Mutating a nanobody against a lipoprotein

The target was a lipoprotein, possibly a single domain of it, with this sequence: MKFNKLAVIFLTLSLCGCSKDYNIEPNKLPIAYIGKEYNQTLKITGGRVIPQSFEVKDNFPSDMNISIEPIDQNEADAYNNLKISGVPKHKGTFTINIYASFYAGGDDKLNKTYEFVVKE

The binder was a 117-residue nanobody, which started as: QVQLQESGGGLVQPGGSLRLSCAASGSISNGYLVGWYRQAPGKQREPVAISLSPVASLYAEPVKGRFTISRDNAQNKVYLQMNSLKPEDTAVYYCWLKRGVGPSESWGQGTQVTVSS

Computed backbone of the complex, before any changes:
Amino acid sequence: MKFNKLAVIFLTLSLCGCSKDYNIEPNKLPIAYIGKEYNQTLKITGGRVIPQSFEVKDNFPSDMNISIEPIDQNEADAYNNLKISGVPKHKGTFTINIYASFYAGGDDKLNKTYEFVVKE
Amino acid sequence: QVQLQESGGGLVQPGGSLRLSCAASGSISNGYLVGWYRQAPGKQREPVAISLSPVASLYAEPVKGRFTISRDNAQNKVYLQMNSLKPEDTAVYYCWLKRGVGPSESWGQGTQVTVSS
């Protein structure tokens, strides 16, 4: 005799992770070089970022000449498409921390730490 | 720090309109997020309308089609036009500003909006 418990099972499958698989690419940043133009696109996937929740923290010197910003701030998904750009003035290893919450994402958040390496 | 001061709140009947104004003490850059939050009695402060740029805005679902945010960067002002007001719109409304992608933000003192017959 077959018991059909599909009704119970499908209530739990809505959380299988497809809609909660937040990611940011690339996973690692390419190496930068002092005095050379750097331009790297970042893409956040899995949901639309809530703009007011978005935050970038870095440990750059104030004259580092690297900025992180939306590619097009006029878009509804502006904070899913970002760029890191500029001409770095200091060599070393730096950190860039990115935080974001998502529409319909509940308590799930993106919390990414990049290593940003600048060589001579 | 940017200081924010709201005005234009008051008592209005259901179906009425109000226009809130927010004066900023410094320049509002195109890249700043500016907007309005509200807090009803016993509730958490919630976003109402956020201007992403001079041409792009987001609205909370309960206010879509009724409220309009705008900014006047030349006068360092942000506005909220509220139409078709409902009793559930009763709250203290706060002007809010976030500079760029960093953690810095500013809040106004709030202005009371009361919608009742």

The site ran from the target's helical Pro51 and Gln52 through Phe54 to a strand carrying Glu55, Val56 and Lys57, and included a loop bearing Gln73 and Asn74. The nanobody's CDR1 and CDR2 met Pro51 and that loop, while CDR3 lay against Gln52 and the strand. Numbering is sequential along each chain, not by an antibody scheme. All structures and binding effects here were computed, not measured in a laboratory. Every mutation was made in the binder, on the current lead, which was initially the starting design.

With L33V/L52Y, predicted binding went down sharply. Both leucines, in CDR1 and CDR2, had rested on the target's Pro51, and the Leu52 backbone had hydrogen-bonded to target Gln73. The mutant could not be placed reliably. Shortening one side chain while enlarging the other may have spoiled the fit around the proline ring.

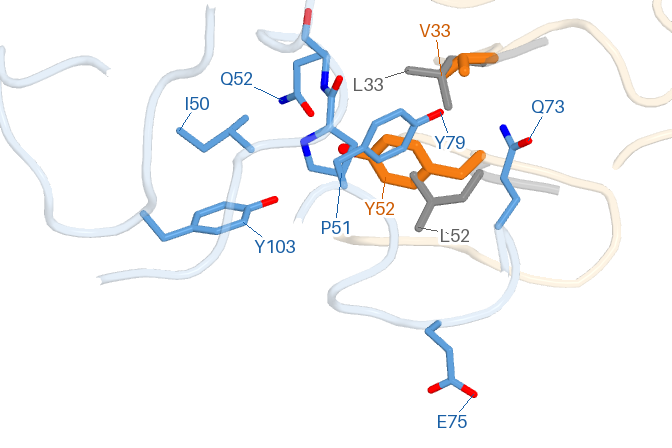
L33V/L52Y near target Pro51 and Gln73, with old side chains gray, new ones orange and target residues blue. The close-ups each come from a single predicted structure, whose polar contacts are dashed; the text counts only contacts that most of the models share.

For V101I, the computed change in binding was a large decrease. Val101 in CDR3 had packed against the target's Phe54 and Val56 and shared a backbone hydrogen bond with Val56. Isoleucine adds only one carbon, yet no dependable pose remained, suggesting very little spare room.

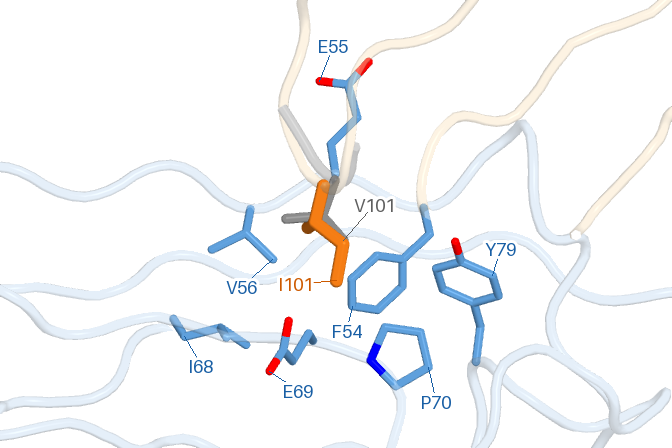
V101I beside target Phe54, Glu55 and Val56.

Carrying L52I/W96S, the nanobody was predicted to be a far weaker binder than the current lead. Isoleucine moved the branch point of a residue touching target Pro51, and serine removed the broad CDR3 ring that had covered target Gln52. Either could explain why the pose became uncertain.

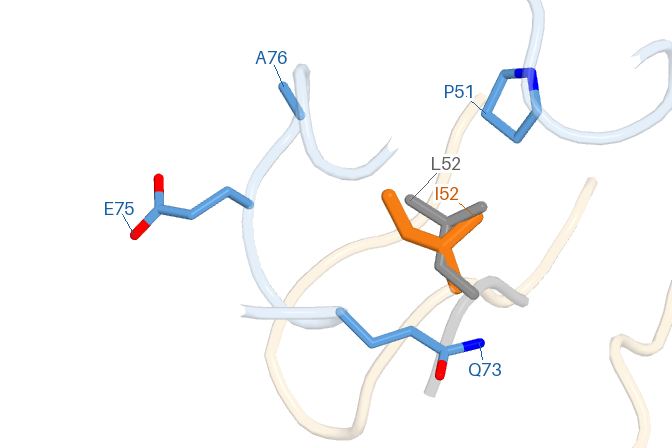
L52I near target Pro51 and Gln73.

Modelled affinity after K98R/V101T was greatly reduced, and no trustworthy complex emerged. Lys98 in CDR3 had hydrogen-bonded to the backbone of target Phe54, a geometry that arginine's wider tip might not reproduce. Threonine kept valine's shape but brought a hydroxyl to the nonpolar contact with target Phe54 and Val56.

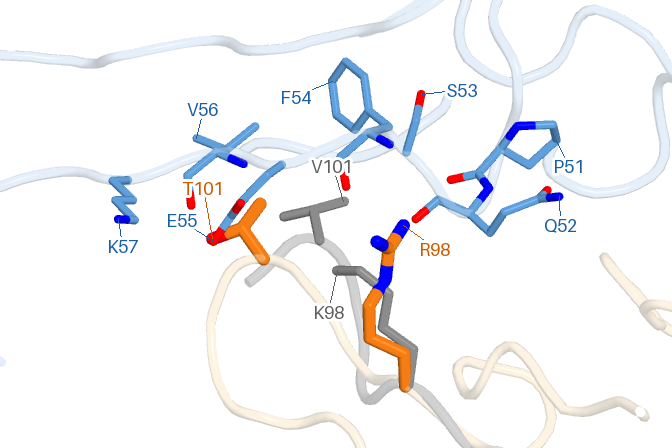
K98R/V101T along the target stretch from Pro51 to Lys57.

K98S/P103H was expected to weaken binding severely. Serine was probably too short to reach the target backbone as Lys98 had, while histidine replaced a rigid CDR3 proline lying on target Glu55 and Lys57. Without a credible pose, the two effects could not be separated, and the starting design remained the lead.

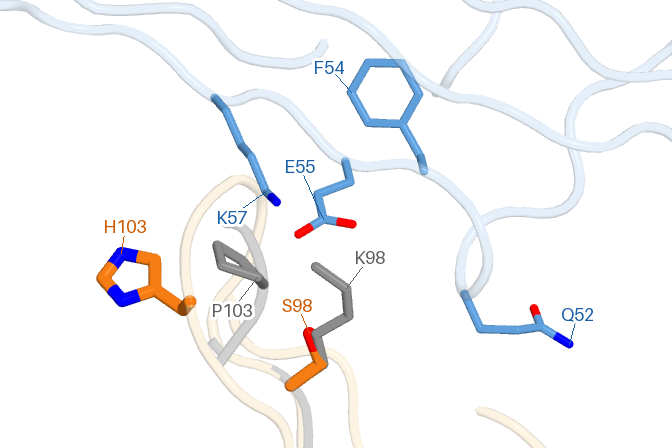
K98S/P103H near target Gln52, Phe54, Glu55 and Lys57.

When E105L was applied, modelled binding strengthened, and this mutant became the current lead. Glu105 in CDR3 had made no lasting contact, and leucine only grazed target Gln52. The larger changes lay elsewhere: the binder's framework Tyr37 now packed against and hydrogen-bonded to Gln52, and its Ile50 met target Pro51. Binder Val55 loosened from target Asn74, and binder Leu58 left Pro51. Removing a charge that is costly to bury may have let the nanobody settle closer around Gln52.

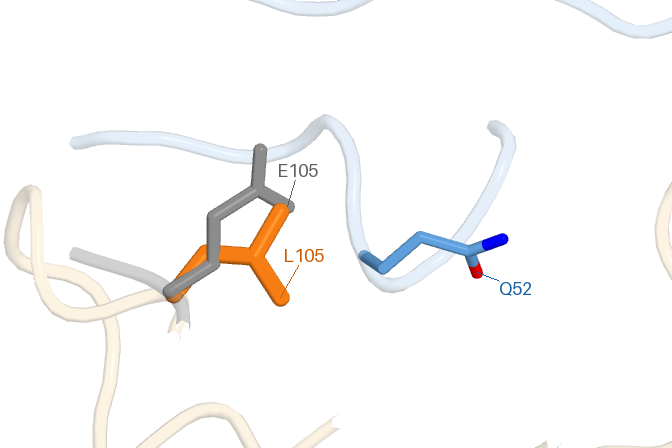
E105L beside target Gln52.

With Y32N, predicted binding stayed about the same, and the mutation was not kept. Tyr32 in CDR1 had only brushed target Gln73, and asparagine made no consistent contact, so the ring apparently contributed little.

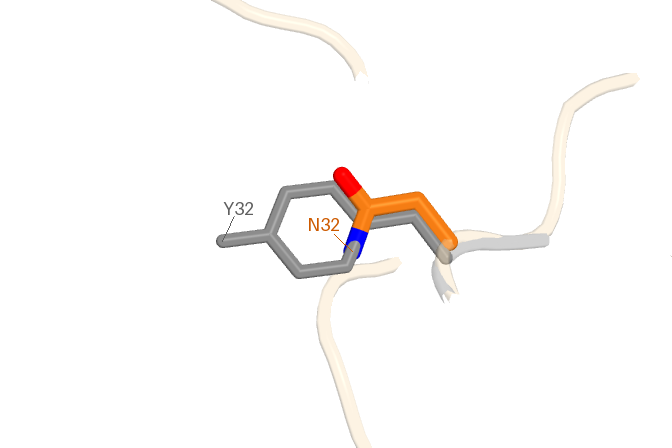
Y32N, with no target residue near enough to be drawn.

For S53T/V55L, both in CDR2, the computed change in binding was a decrease. Threonine preserved serine's hydrogen bond to target Asn74 and added packing on Gln73 and Asn74. Leucine, like valine before it, scarcely reached Asn74. These contacts did not explain the loss, and the lead was unchanged.

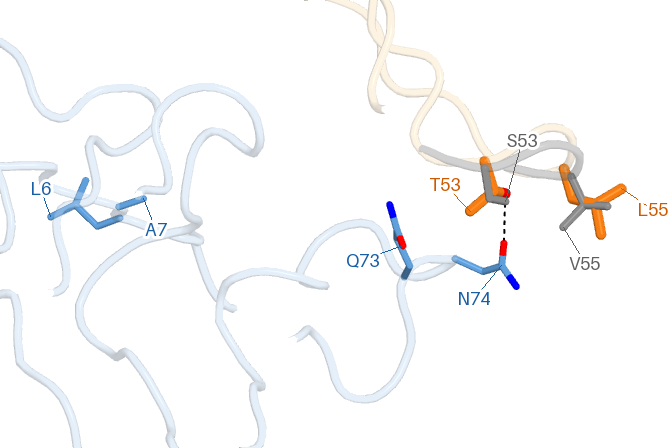
S53T/V55L near target Gln73, Asn74, Leu6 and Ala7.

Carrying V55E/L105S, the nanobody was predicted to bind far more weakly than the current lead, with no reliable pose. Glutamate put a charge at the edge of target Asn74, and serine removed the leucine beside target Gln52. The latter may have undone the benefit of E105L, though it was not tested alone.

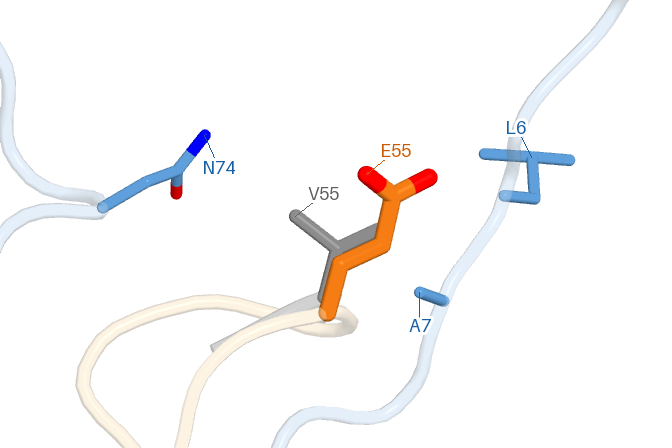
V55E near target Asn74, Leu6 and Ala7.

Modelled affinity after L52F/Y59R was much reduced, and the binder's placement was uncertain. Tyr59 in CDR2 had no regular contact, whereas Leu52 sat on target Pro51. An aromatic ring crowding that spot was therefore the likelier cause, as it may have been with tyrosine there.

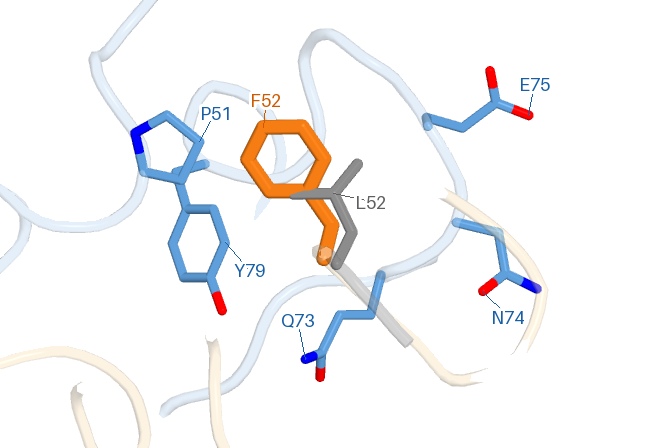
L52F near target Pro51, Gln73 and Tyr79.

L52V/L58I was expected to weaken binding greatly. Valine shortened the side chain on target Pro51, and isoleucine reshaped a CDR2 leucine that, in the current lead, rested on target Ala76. No convincing complex formed. Both replacements branch close to the backbone and may have fitted these surfaces less well than leucine.

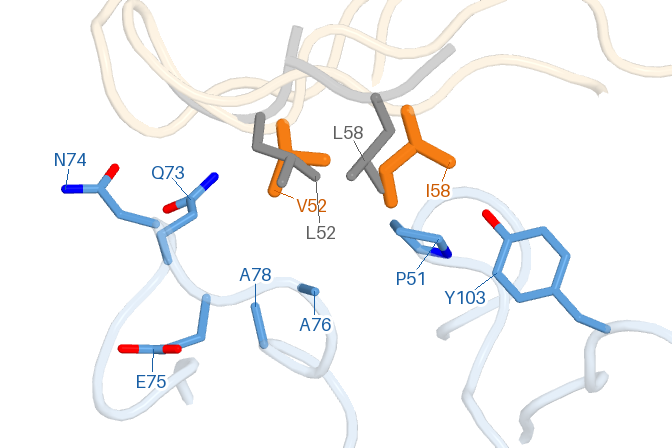
L52V/L58I near target Pro51, Gln73 and Ala76.

When G31H/W96L was applied, modelled binding weakened drastically and the pose lost its definition. Gly31 in CDR1 had bonded to target Gln73 through its backbone, which histidine could in principle still do. Leucine offered target Gln52 much less surface than tryptophan's flat ring, a plausible but unisolated cause.

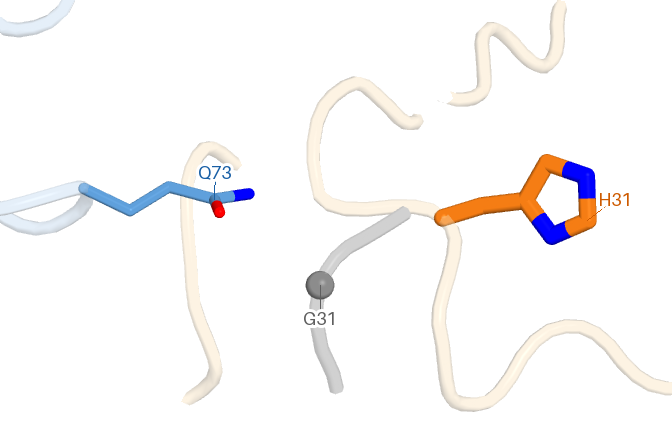
G31H beside target Gln73.

With L33E/S57R, predicted binding fell steeply, leaving no dependable pose. Leu33 in the current lead packed on both Pro51 and Tyr79 of the target, and a carboxylate would be poorly suited to lying against those rings. Ser57 in CDR2 had no stable contact to lose.

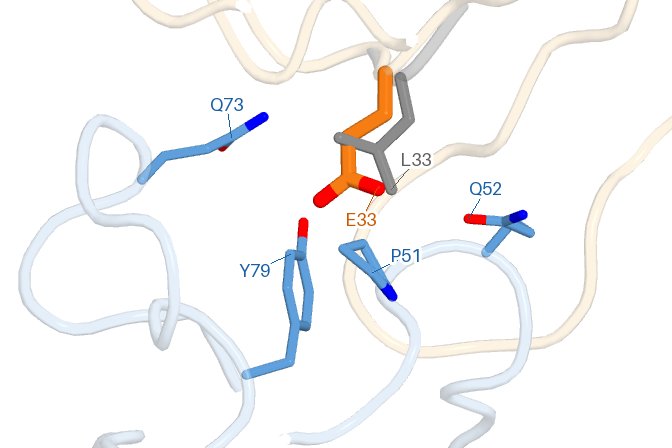
L33E near target Pro51 and Tyr79.

For S53T/G102K, the computed change in binding was an increase, and both mutations entered the current lead. Thr53 again kept the hydrogen bond to target Asn74 while packing on Gln73 and Asn74. Gly102 in CDR3 had skimmed target Glu55 and Val56; lysine lightly touched Val56 and Asp58, bringing positive charge toward an acidic residue. Since S53T had also appeared in a weaker mutant, its partner seemed to matter, but neither mutation was tested alone.

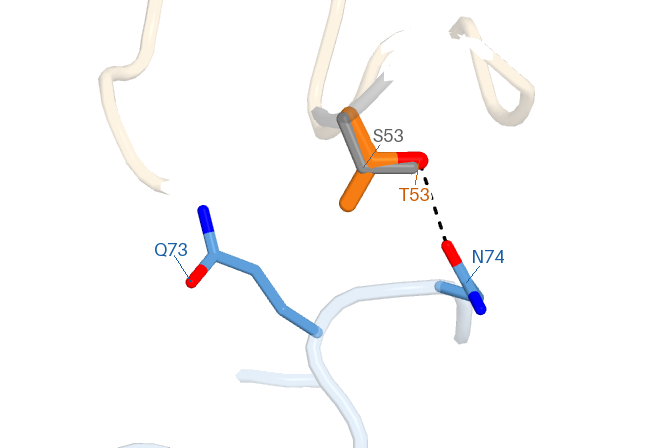
S53T beside target Gln73 and Asn74.

Carrying L33F/K102F, the nanobody was predicted to be a much weaker binder than the current lead and could not be positioned with confidence. One phenylalanine may have been too bulky against target Pro51 and Tyr79, while the other removed the positive charge near target Asp58.

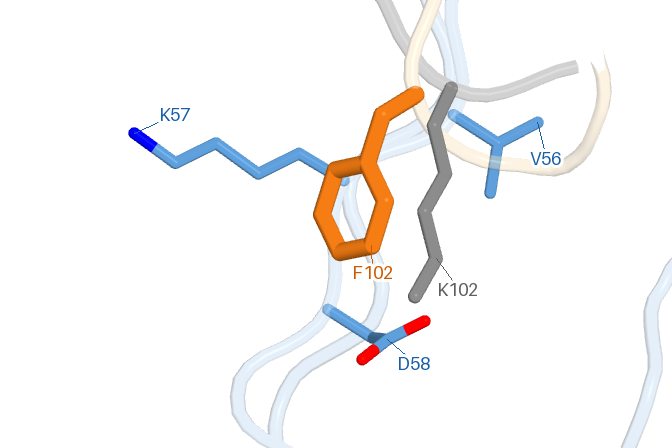
K102F near target Val56, Lys57 and Asp58.

Modelled affinity after G31R/P103Y was improved, and this mutant became the current lead. Arg31 retained the backbone hydrogen bond to target Gln73 and added a salt bridge to target Glu69. Tyr103 gave up proline's packing on target Glu55 and Lys57, while binder Leu105 settled onto target Gln52. The salt bridge was an appealing explanation, but a change in CDR3 shape could also have helped.

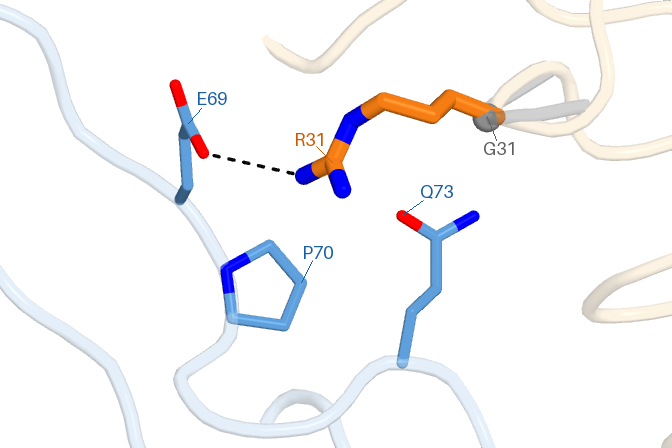
G31R near target Glu69, Pro70 and Gln73.

L33T/S104R was expected to weaken binding markedly, and gave no reliable complex. Threonine offered target Pro51 and Tyr79 a shorter, more polar side chain than leucine. Ser104 in CDR3 had only grazed target Glu55, and any attraction between that glutamate and the new arginine was evidently insufficient.

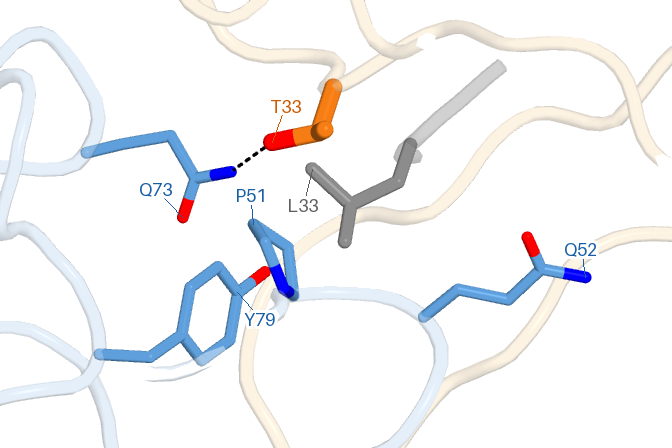
L33T near target Pro51 and Tyr79.

When W96R/S104V was applied, modelled binding weakened sharply and the pose was again uncertain. Arginine replaced the ring on target Gln52 with a flexible, charged chain, and valine removed a hydroxyl near target Glu55. Losing tryptophan seemed the likelier cause, since it had made the firmer contact.

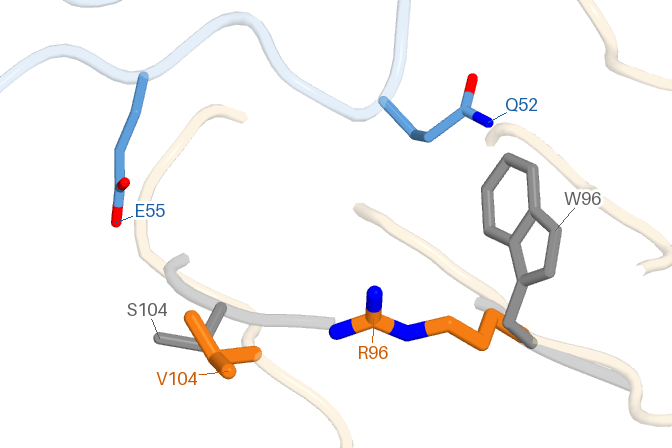
W96R/S104V near target Gln52 and Glu55.

The best design overall carried G31R/S53T/G102K/P103Y/E105L and was predicted to bind far better than the start, with a confidently modelled interface. In that complex, binder Lys102 formed a salt bridge with target Asp58, and binder Lys98 packed on target Gln52. Its sequence was: QVQLQESGGGLVQPGGSLRLSCAASGSISNRYLVGWYRQAPGKQREPVAISLTPVASLYAEPVKGRFTISRDNAQNKVYLQMNSLKPEDTAVYYCWLKRGVKYSLSWGQGTQVTVSS

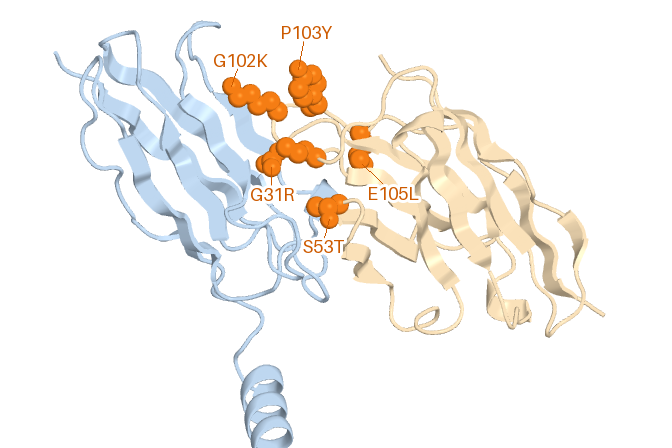
The whole final complex, with the target pale blue, the binder pale orange and side chains differing from the start as orange spheres.

The predictions favored a close, mostly nonpolar fit around the target's Pro51 and Gln52. Binder Leu33, Ile50 and Leu52 covered Pro51, while Tyr37, Trp96, Lys98 and Leu105 surrounded Gln52, with leucine preferred to glutamate at 105. Every mutant that replaced Leu33, Leu52, Trp96 or Lys98 fared far worse, although each carried a second mutation. Binder Val101 was best left on target Phe54 and Val56, where even isoleucine alone was poorly tolerated.

Around this core, the predictions favored designs with a small hydroxyl side chain at binder position 53 for target Asn74, an intact backbone bond from position 31 to target Gln73, and long basic side chains at 31 and 102 reaching target Glu69 and Asp58. The gains came from changing peripheral side chains, and the things to avoid were changes of size, branching or polarity in the packed core.